A tryptophan on a short helix stood out in the targeted site of the serine-protein kinase RsbW, where several nonpolar side chains of a 91-residue minibinder gathered around it in the starting model. No binder here was made or assayed, and all structures and binding effects were computed.

Target sequence: MNNFEKTYTSSLDTARDIAADLTDYWSQCDVVSSDIEDLKLCVVELANNVFEHAYQEQEGKAIDVQCRFSDQDLVVTVAHFGLPLDEHSLETMLSSDLPSLDPNDPFSWATSGRGFYIMNALLDDVNVQESEGMTTFTLSKFNVLKPCR

Starting binder: MRVFGLELTEKEVERIILVMRRVLRELRRRKATPENARRVALEALARELDPSPERDRESAEELGRGRIIFEVARKLAEMLAEAYVEARRRQ

The two are predicted to dock like this:
């Protein structure tokens, strides 16, 4: 399988563009459909966070996306050069506490501050590293390939 | 967790939360109006949760769960569209 590697320019549409490209790539690699859906949700959430918070809605900034496989496992990296995510903020976002929901209040579902927590719950690993002004998020999901025939 | 009379797993609830965040973002991005908010919300939902052709190769149980998740998310998205328009009208 060939690796995925593409640099995007930040904009209101970039999260959707990343998700479309990665979904096509994952489909071609025979990734299980439920894993594609989970990964798609996570990369959209992460890419929106990069645009909105790391780049403060500034357009024209680089977002480097890579995806590779190791045996049956998948790793996506998303790197940016904007404001870093500090360790305390990441730890809080990855908290194991469940969000409080009211089924009769649709805003309670839509305005949860726990996007990264949920990514950590849908994936097998989420981490972030910063080096020399570059912040790299690494998303891992294990055993994602359809069985061989 | 029970939502609209349907029992959802924690993972299913979490997927719906992320989808609903996307629906609200799209309503805001489009500055949805009373005339189009429901359509904007449902189109955003479909992009995030529509079954793919690969779902035809999965078990009947997995297909049934996907439809349950979609129906819960659909009701929430319609409610969110109405709430968004009302909140915006006050501004």
């Amino acid at each position: 399988m060939n690796n995925f590697e593409k640099t995007y320019t930040s904009s209101l549409d970039t999260a959707r563009d990343i998700a479309a490209d990665l979904t096509d790539y994952w489909s071609q690699c025979d990734v299980v459909s439920s894993d594609i859906e989970d990964l798609k949700l996570c990369v959209v959430e992460l890419a929106n966070n990069v645009f909105e918070h790391a780049y403060q809605e500034q357009e024209g900034k680089a977002i480097d996306v890579q995806c590779r496989f190791s045996d049956q496992d998948l790793v996506v990296t998303v790197a940016h050069f904007g404001l870093p995510l500090d360790e305390h903020s990441l730890e809080t976002m990855l908290s194991s506490d469940l969000p409080s929901l009211d089924p009769n209040d649709p805003f309670s579902w839509a305005t949860s501050g726990r996007g990264f927590y949920i990514m950590n719950a849908l994936l097998d690993d989420v981490n972030v590293q910063e080096s020399e002004g570059m912040t790299t998020f690494t998303l891992s999901k294990f055993n994602v390939l359809k069985p061989c025939r | 967790m029970r939502v609209f009379g349907l029992e959802l797993t924690e993972k299913e609830v979490e997927r719906i939360i992320l989808v609903m965040r996307r629906v609200l973002r799209e309503l805001r991005r489009r500055k949805a109006t009373p005339e189009n908010a429901r359509r904007v919300a449902l189109e955003a939902l479909a992009r995030e949760l529509d079954p793919s052709p690969e779902r035809d190769r999965e078990s009947a149980e997995e297909l049934g769960r996907g439809r349950i998740i979609f129906e819960v998310a659909r009701k929430l998205a319609e409610m969110l569209a109405e709430a968004y328009v009302e909140a915006r009208r006050r501004q």

Each step made one edit to the current lead, initially the starting binder, and was compared with that lead.

## Step 1: Glu10

The edit was glutamate 10 to methionine, in the binder's first helix, where the glutamate made no steady contact with the target. Predicted binding was essentially unchanged. Methionine found no lasting partner either, so the added nonpolar surface probably went unused.

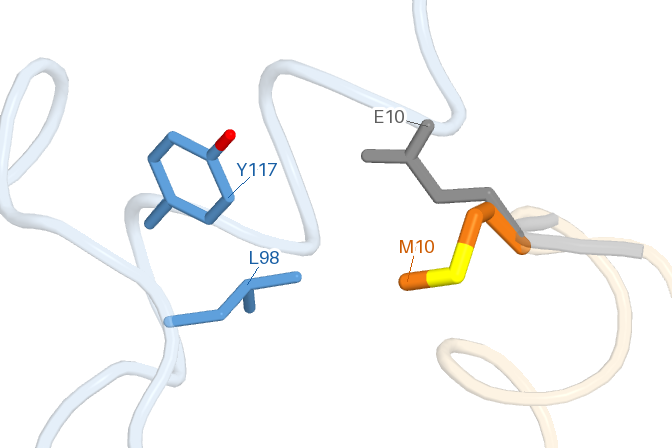
Glutamate 10 to methionine near Leu98 and Tyr117, with the old side chain gray, the new one orange and target residues blue. Each close-up shows one of several predicted models, with close polar atoms joined by dashes; the text goes by what most predictions agree on, which may be fewer bonds.

## Step 2: Glu48

In the binder's second helix, glutamate 48 only grazed the target's Lys40 and Leu41. Changing it to methionine was predicted to improve binding greatly, and this design became the current lead. Met48 packed against the target's Leu41 and Val44. A flexible nonpolar chain likely suited that patch better than a carboxylate, enough to outweigh a lost salt bridge between binder Lys11 and target Asp38.

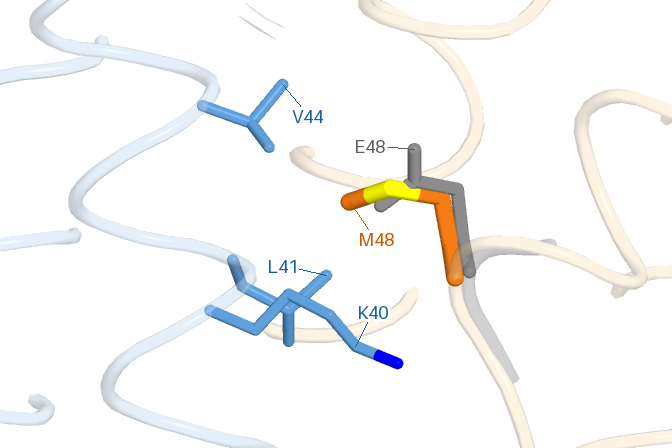
Glutamate 48 to methionine, with the target's Lys40, Leu41 and Val44.

## Step 3: Leu80

Leucine 80 to phenylalanine altered a residue of the binder's third helix that rested on the target's Pro106, Phe107 and Ala110. The edit was predicted to impair binding severely. No reliable bound arrangement emerged, perhaps because the rigid ring could not fit where leucine had.

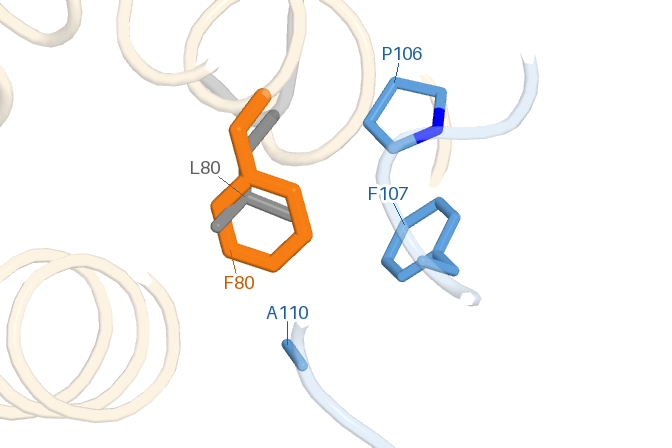
Leucine 80 to phenylalanine, with the target's Pro106, Phe107 and Ala110.

## Step 4: Leu80

The same leucine, still against the target's Pro106, Phe107 and Ala110, was changed to threonine. This was predicted to impair binding. Thr80 merely brushed Pro106, which suggested that a shorter, more polar side chain left the nonpolar patch poorly covered.

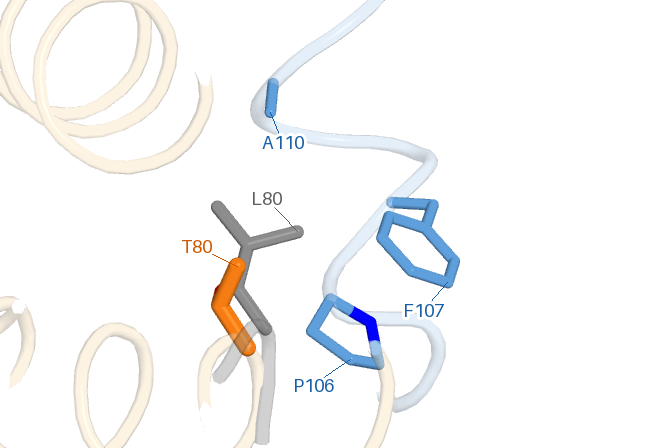
Leucine 80 to threonine beside the target's Pro106, Phe107 and Ala110.

## Step 5: Leu18

Leucine 18, in the binder's first helix, lay against the target's Leu41, Glu45 and Ile118 and was changed to lysine. A large impairment of binding was predicted. The variant could not be placed with confidence. Although Glu45 offered an opposite charge, burying lysine between nonpolar side chains probably cost too much.

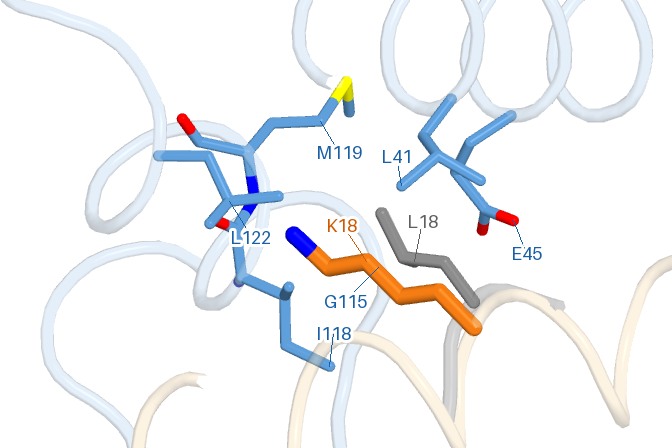
Leucine 18 to lysine, laid onto the earlier design's pose, with the target's Leu41, Glu45 and Ile118.

## Step 6: Leu80

Leucine 80 to isoleucine placed an isomer at the binder's contact with the target's Pro106, Phe107 and Ala110. The calculation predicted impaired binding. Ile80 kept Pro106 but lost Phe107 and Ala110. Isoleucine is just as nonpolar but branches closer to the backbone, so leucine's shape seemed to matter, as the phenylalanine and threonine results also suggested.

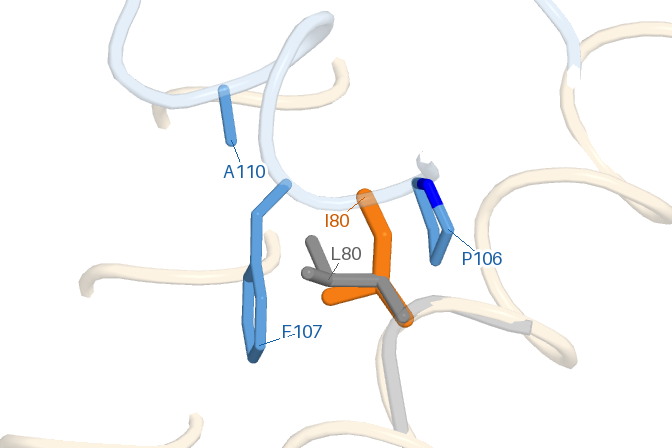
Leucine 80 to isoleucine, with the target's Pro106, Phe107 and Ala110.

## Step 7: Glu54

Glutamate 54 to alanine trimmed a binder loop residue with no consistent target contact. Binding was predicted to stay about the same. Ala54 also stayed clear of the target, so there was apparently little to gain or lose here in this lead.

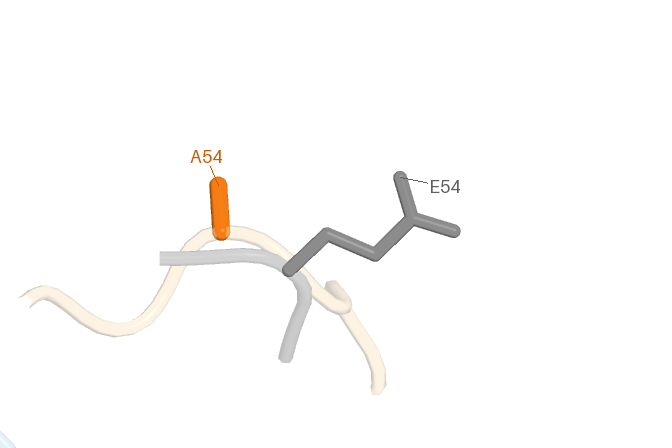
Glutamate 54 to alanine, with no target residue close enough to be drawn.

## Step 8: Leu76

The binder's third helix touched the target's tryptophan, Trp109, through leucine 76, which was changed to phenylalanine. That edit was predicted to impair binding. Phe76 kept Trp109 and also reached the target's Pro103, so its contacts did not explain the setback. The bulkier ring may have disturbed the surrounding packing.

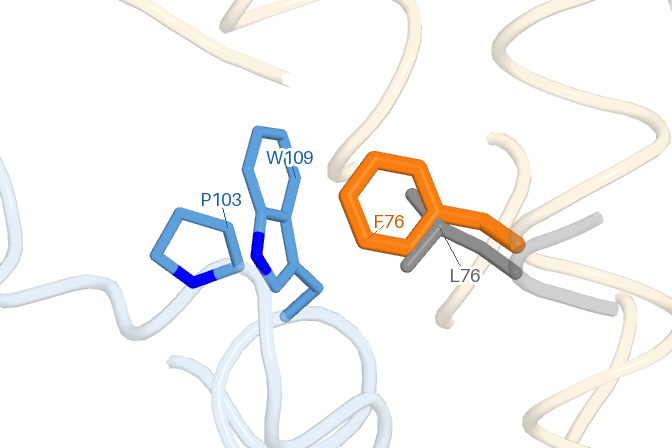
Leucine 76 to phenylalanine, with the target's Pro103 and Trp109.

## Step 9: Arg21

Arginine 21 to tryptophan replaced a residue of the binder's first helix that formed a salt bridge with the target's Glu45 and leaned on Ala110. Binding was predicted to be heavily impaired. The model gave no dependable complex. Tryptophan could not supply the positive charge, and its broad ring may have crowded a space suited to a slender chain.

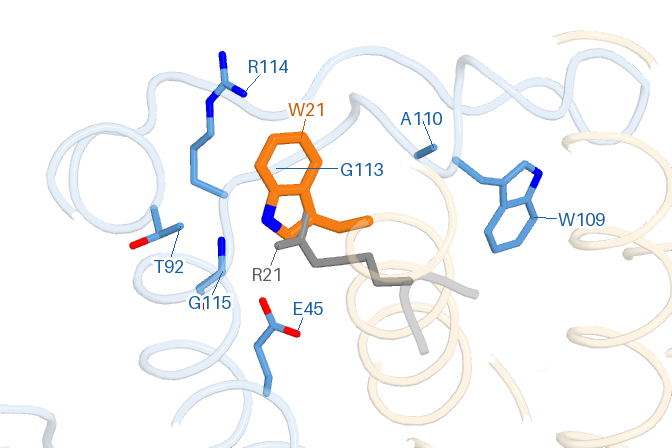
Arginine 21 to tryptophan among target residues including Glu45, Trp109, Ala110 and Gly113.

## Step 10: Arg55

In the current lead, arginine 55 of a binder loop touched the target's Ser33. Changing it to lysine left predicted binding much as it was. Lys55 kept the charge but had no steady partner, implying that the Ser33 contact contributed little.

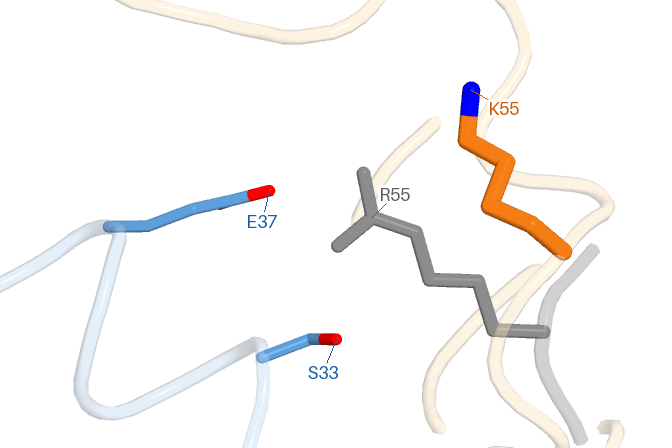
Arginine 55 to lysine, with the target's Ser33 and Glu37.

## Step 11: Arg25

Arginine 25 to tyrosine changed a residue of the binder's first helix that formed salt bridges with the target's Glu45 and Glu52 and packed on Asn48. No clear effect on binding was predicted. Tyr25 lay against the target's Asn48 and Glu52 and hydrogen-bonded to the backbone of Leu12, which may have offset the lost salt bridges.

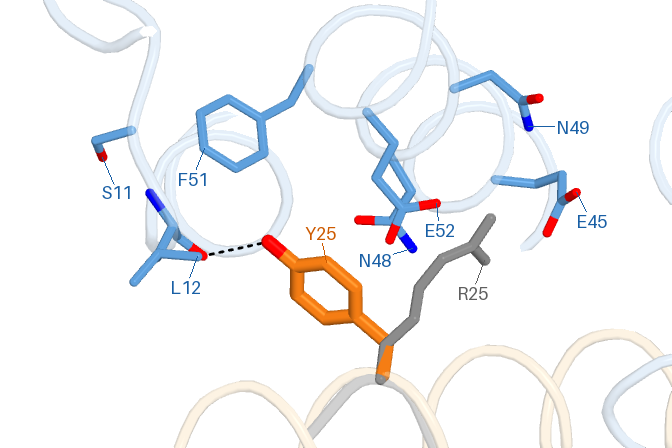
Arginine 25 to tyrosine near the target's Leu12, Glu45, Asn48 and Glu52.

## Step 12: Glu14

Glutamate 14, which touched the target's Ile118 from the binder's first helix, was changed to glutamine. Predicted binding held roughly level. Gln14 made the same contact, so removing the charge while keeping a polar group of similar size evidently did little.

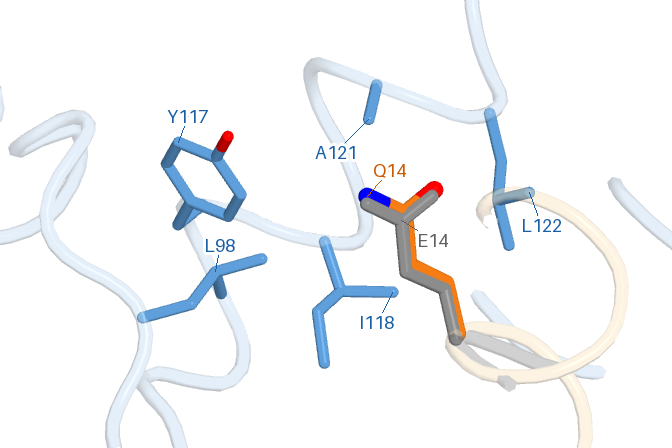
Glutamate 14 to glutamine near the target's Ile118, Ala121 and Leu122.

## Step 13: Leu18

Leucine 18 to glutamate put an acid at the binder's contact with the target's Leu41, Glu45 and Ile118. It was predicted to impair binding sharply. As with lysine, no convincing placement was found. Repulsion from Glu45 could have contributed, but the failure of both charges pointed to a need for a nonpolar side chain.

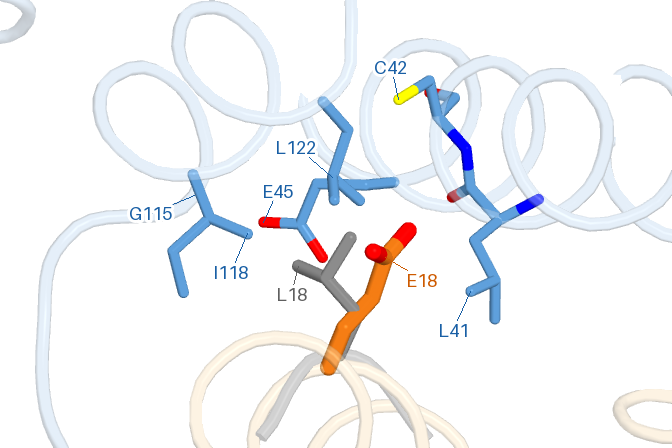
Leucine 18 to glutamate, laid onto the earlier design's pose, with the target's Leu41, Glu45 and Ile118.

## Step 14: Glu14

Glutamate 14 to alanine shortened the binder side chain that touched the target's Ile118. This edit was predicted to improve binding, and it joined Met48 in the current lead. Ala14 packed on the target's Leu122, while binder Val13 gained contact with Leu98 and binder Arg21 hydrogen-bonded to the backbone of Gly113. Since glutamine had made no difference, the gain probably came from clearing a polar group out of nonpolar surroundings.

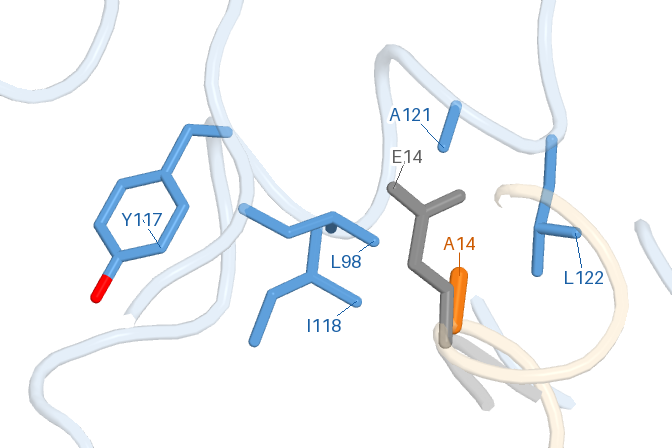
Glutamate 14 to alanine, with the target's Leu98, Ile118 and Leu122.

## Step 15: Arg25

Arginine 25, still paired with the target's Glu45 and Glu52 and resting on Asn48, was changed to glutamine. The edit was predicted neither to improve nor to impair binding appreciably. Gln25 hydrogen-bonded to Asn48. Like tyrosine, it suggested that a neutral polar contact could stand in for these salt bridges.

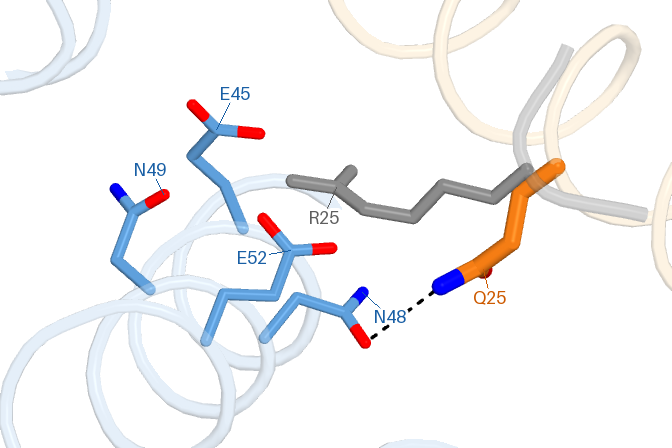
Arginine 25 to glutamine, with the target's Glu45, Asn48 and Glu52.

## Step 16: Ala14

Alanine 14 to valine enlarged the binder residue next to the target's Leu122. Binding was predicted to remain similar. Val14 touched the target's Ile118 and Ala121 as well as Leu122, but binder Ile17 lost its contact with Ile118, so the packing may simply have been redistributed.

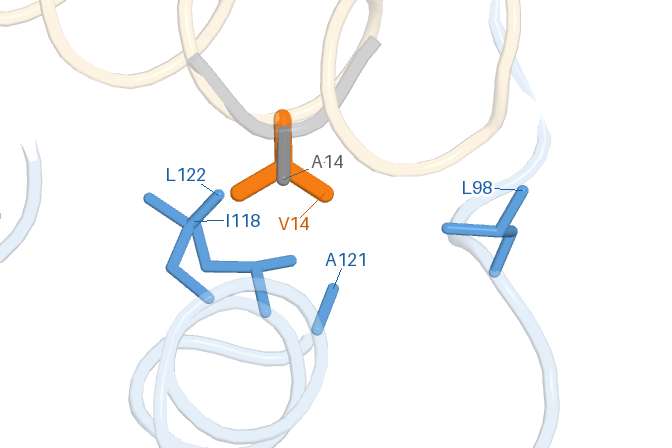
Alanine 14 to valine, with the target's Ile118, Ala121 and Leu122.

## Step 17: Arg22

Arginine 22 to glutamate reversed a charge in the binder's first helix, where the arginine sat close to the target's likewise positive Arg16. The reversal was predicted to improve binding and was carried into the current lead. Glu22 packed on the target's Val44 and hydrogen-bonded to Asn48. Relief of repulsion likely helped, although Glu22 formed no salt bridge with Arg16. Farther away, binder Glu54 gained one with the target's Lys146.

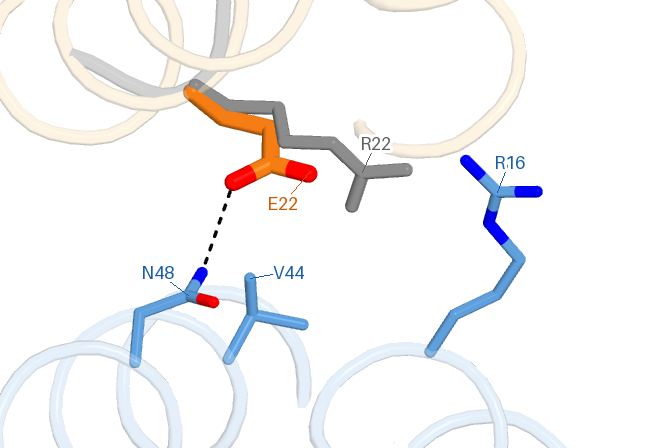
Arginine 22 to glutamate, with the target's Arg16, Val44 and Asn48.

## Step 18: Ala14

The binder's alanine 14, in contact with the target's Leu122, was changed to leucine. Little change in binding was predicted. Leu14 reached the target's Leu98, Tyr117 and Ile118 instead. With valine and leucine each matching alanine, nonpolar character seemed to matter more here than small size.

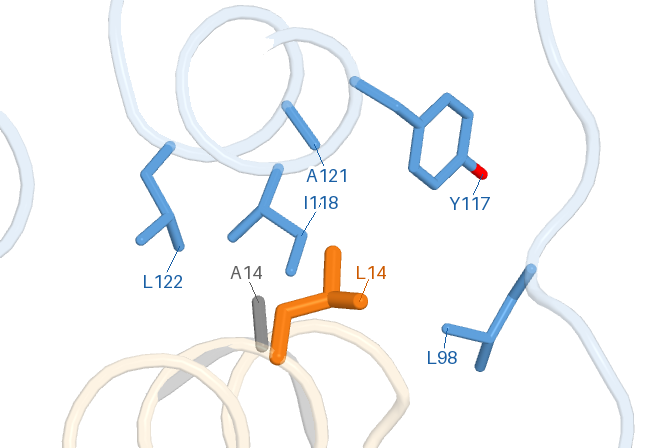
Alanine 14 to leucine, with the target's Leu98, Tyr117, Ile118 and Leu122.

## Step 19: Leu76

Leucine 76 to isoleucine reshaped a binder side chain lying on the target's Trp109. Predicted binding was about the same. Ile76 kept that contact, suggesting that this position accepted either branching pattern, though it had not accepted an aromatic ring in an earlier lead.

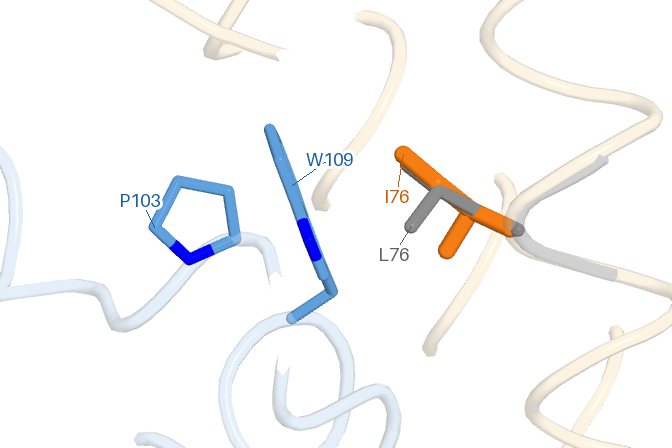
Leucine 76 to isoleucine, with the target's Pro103 and Trp109.

## What the predictions favored

The best design came from step 17 and carried glutamate 48 to methionine, glutamate 14 to alanine and arginine 22 to glutamate. It was predicted to bind far better than the starting binder, with a confidently modelled interface.

Final binder: MRVFGLELTEKEVARIILVMREVLRELRRRKATPENARRVALEALARMLDPSPERDRESAEELGRGRIIFEVARKLAEMLAEAYVEARRRQ

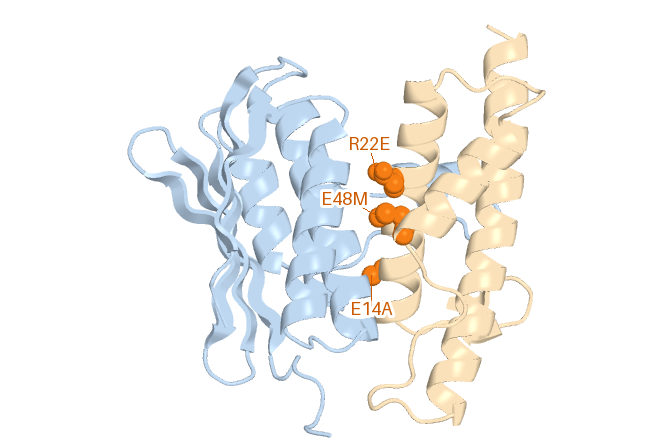
The final complex, with the target pale blue, the binder pale orange and side chains that differ from the start as orange spheres.

The predictions favored nonpolar cover over two regions of the target. Around Trp109, Pro106 and Phe107 lay the binder's Val13, Ile16, Ile17 and Met20, none of them edited, along with Leu76 and Leu80. Position 76 took leucine or isoleucine, whereas position 80 preferred leucine to every alternative tried. Over the target's Leu41, Val44, Ile118 and Leu122, the favored binder residues were leucine at 18, methionine at 48, and alanine, valine or leucine at 14.

Among the binder's polar positions, the predictions favored keeping Arg21 opposite the target's Glu45, and glutamate over arginine at 22, near the target's Arg16 and Asn48. Position 25 accepted arginine, tyrosine or glutamine, and the edits at 10, 54 and 55 made little difference. The choices to avoid were either charge at 18, tryptophan at 21, phenylalanine at 76 or 80, and threonine or isoleucine at 80.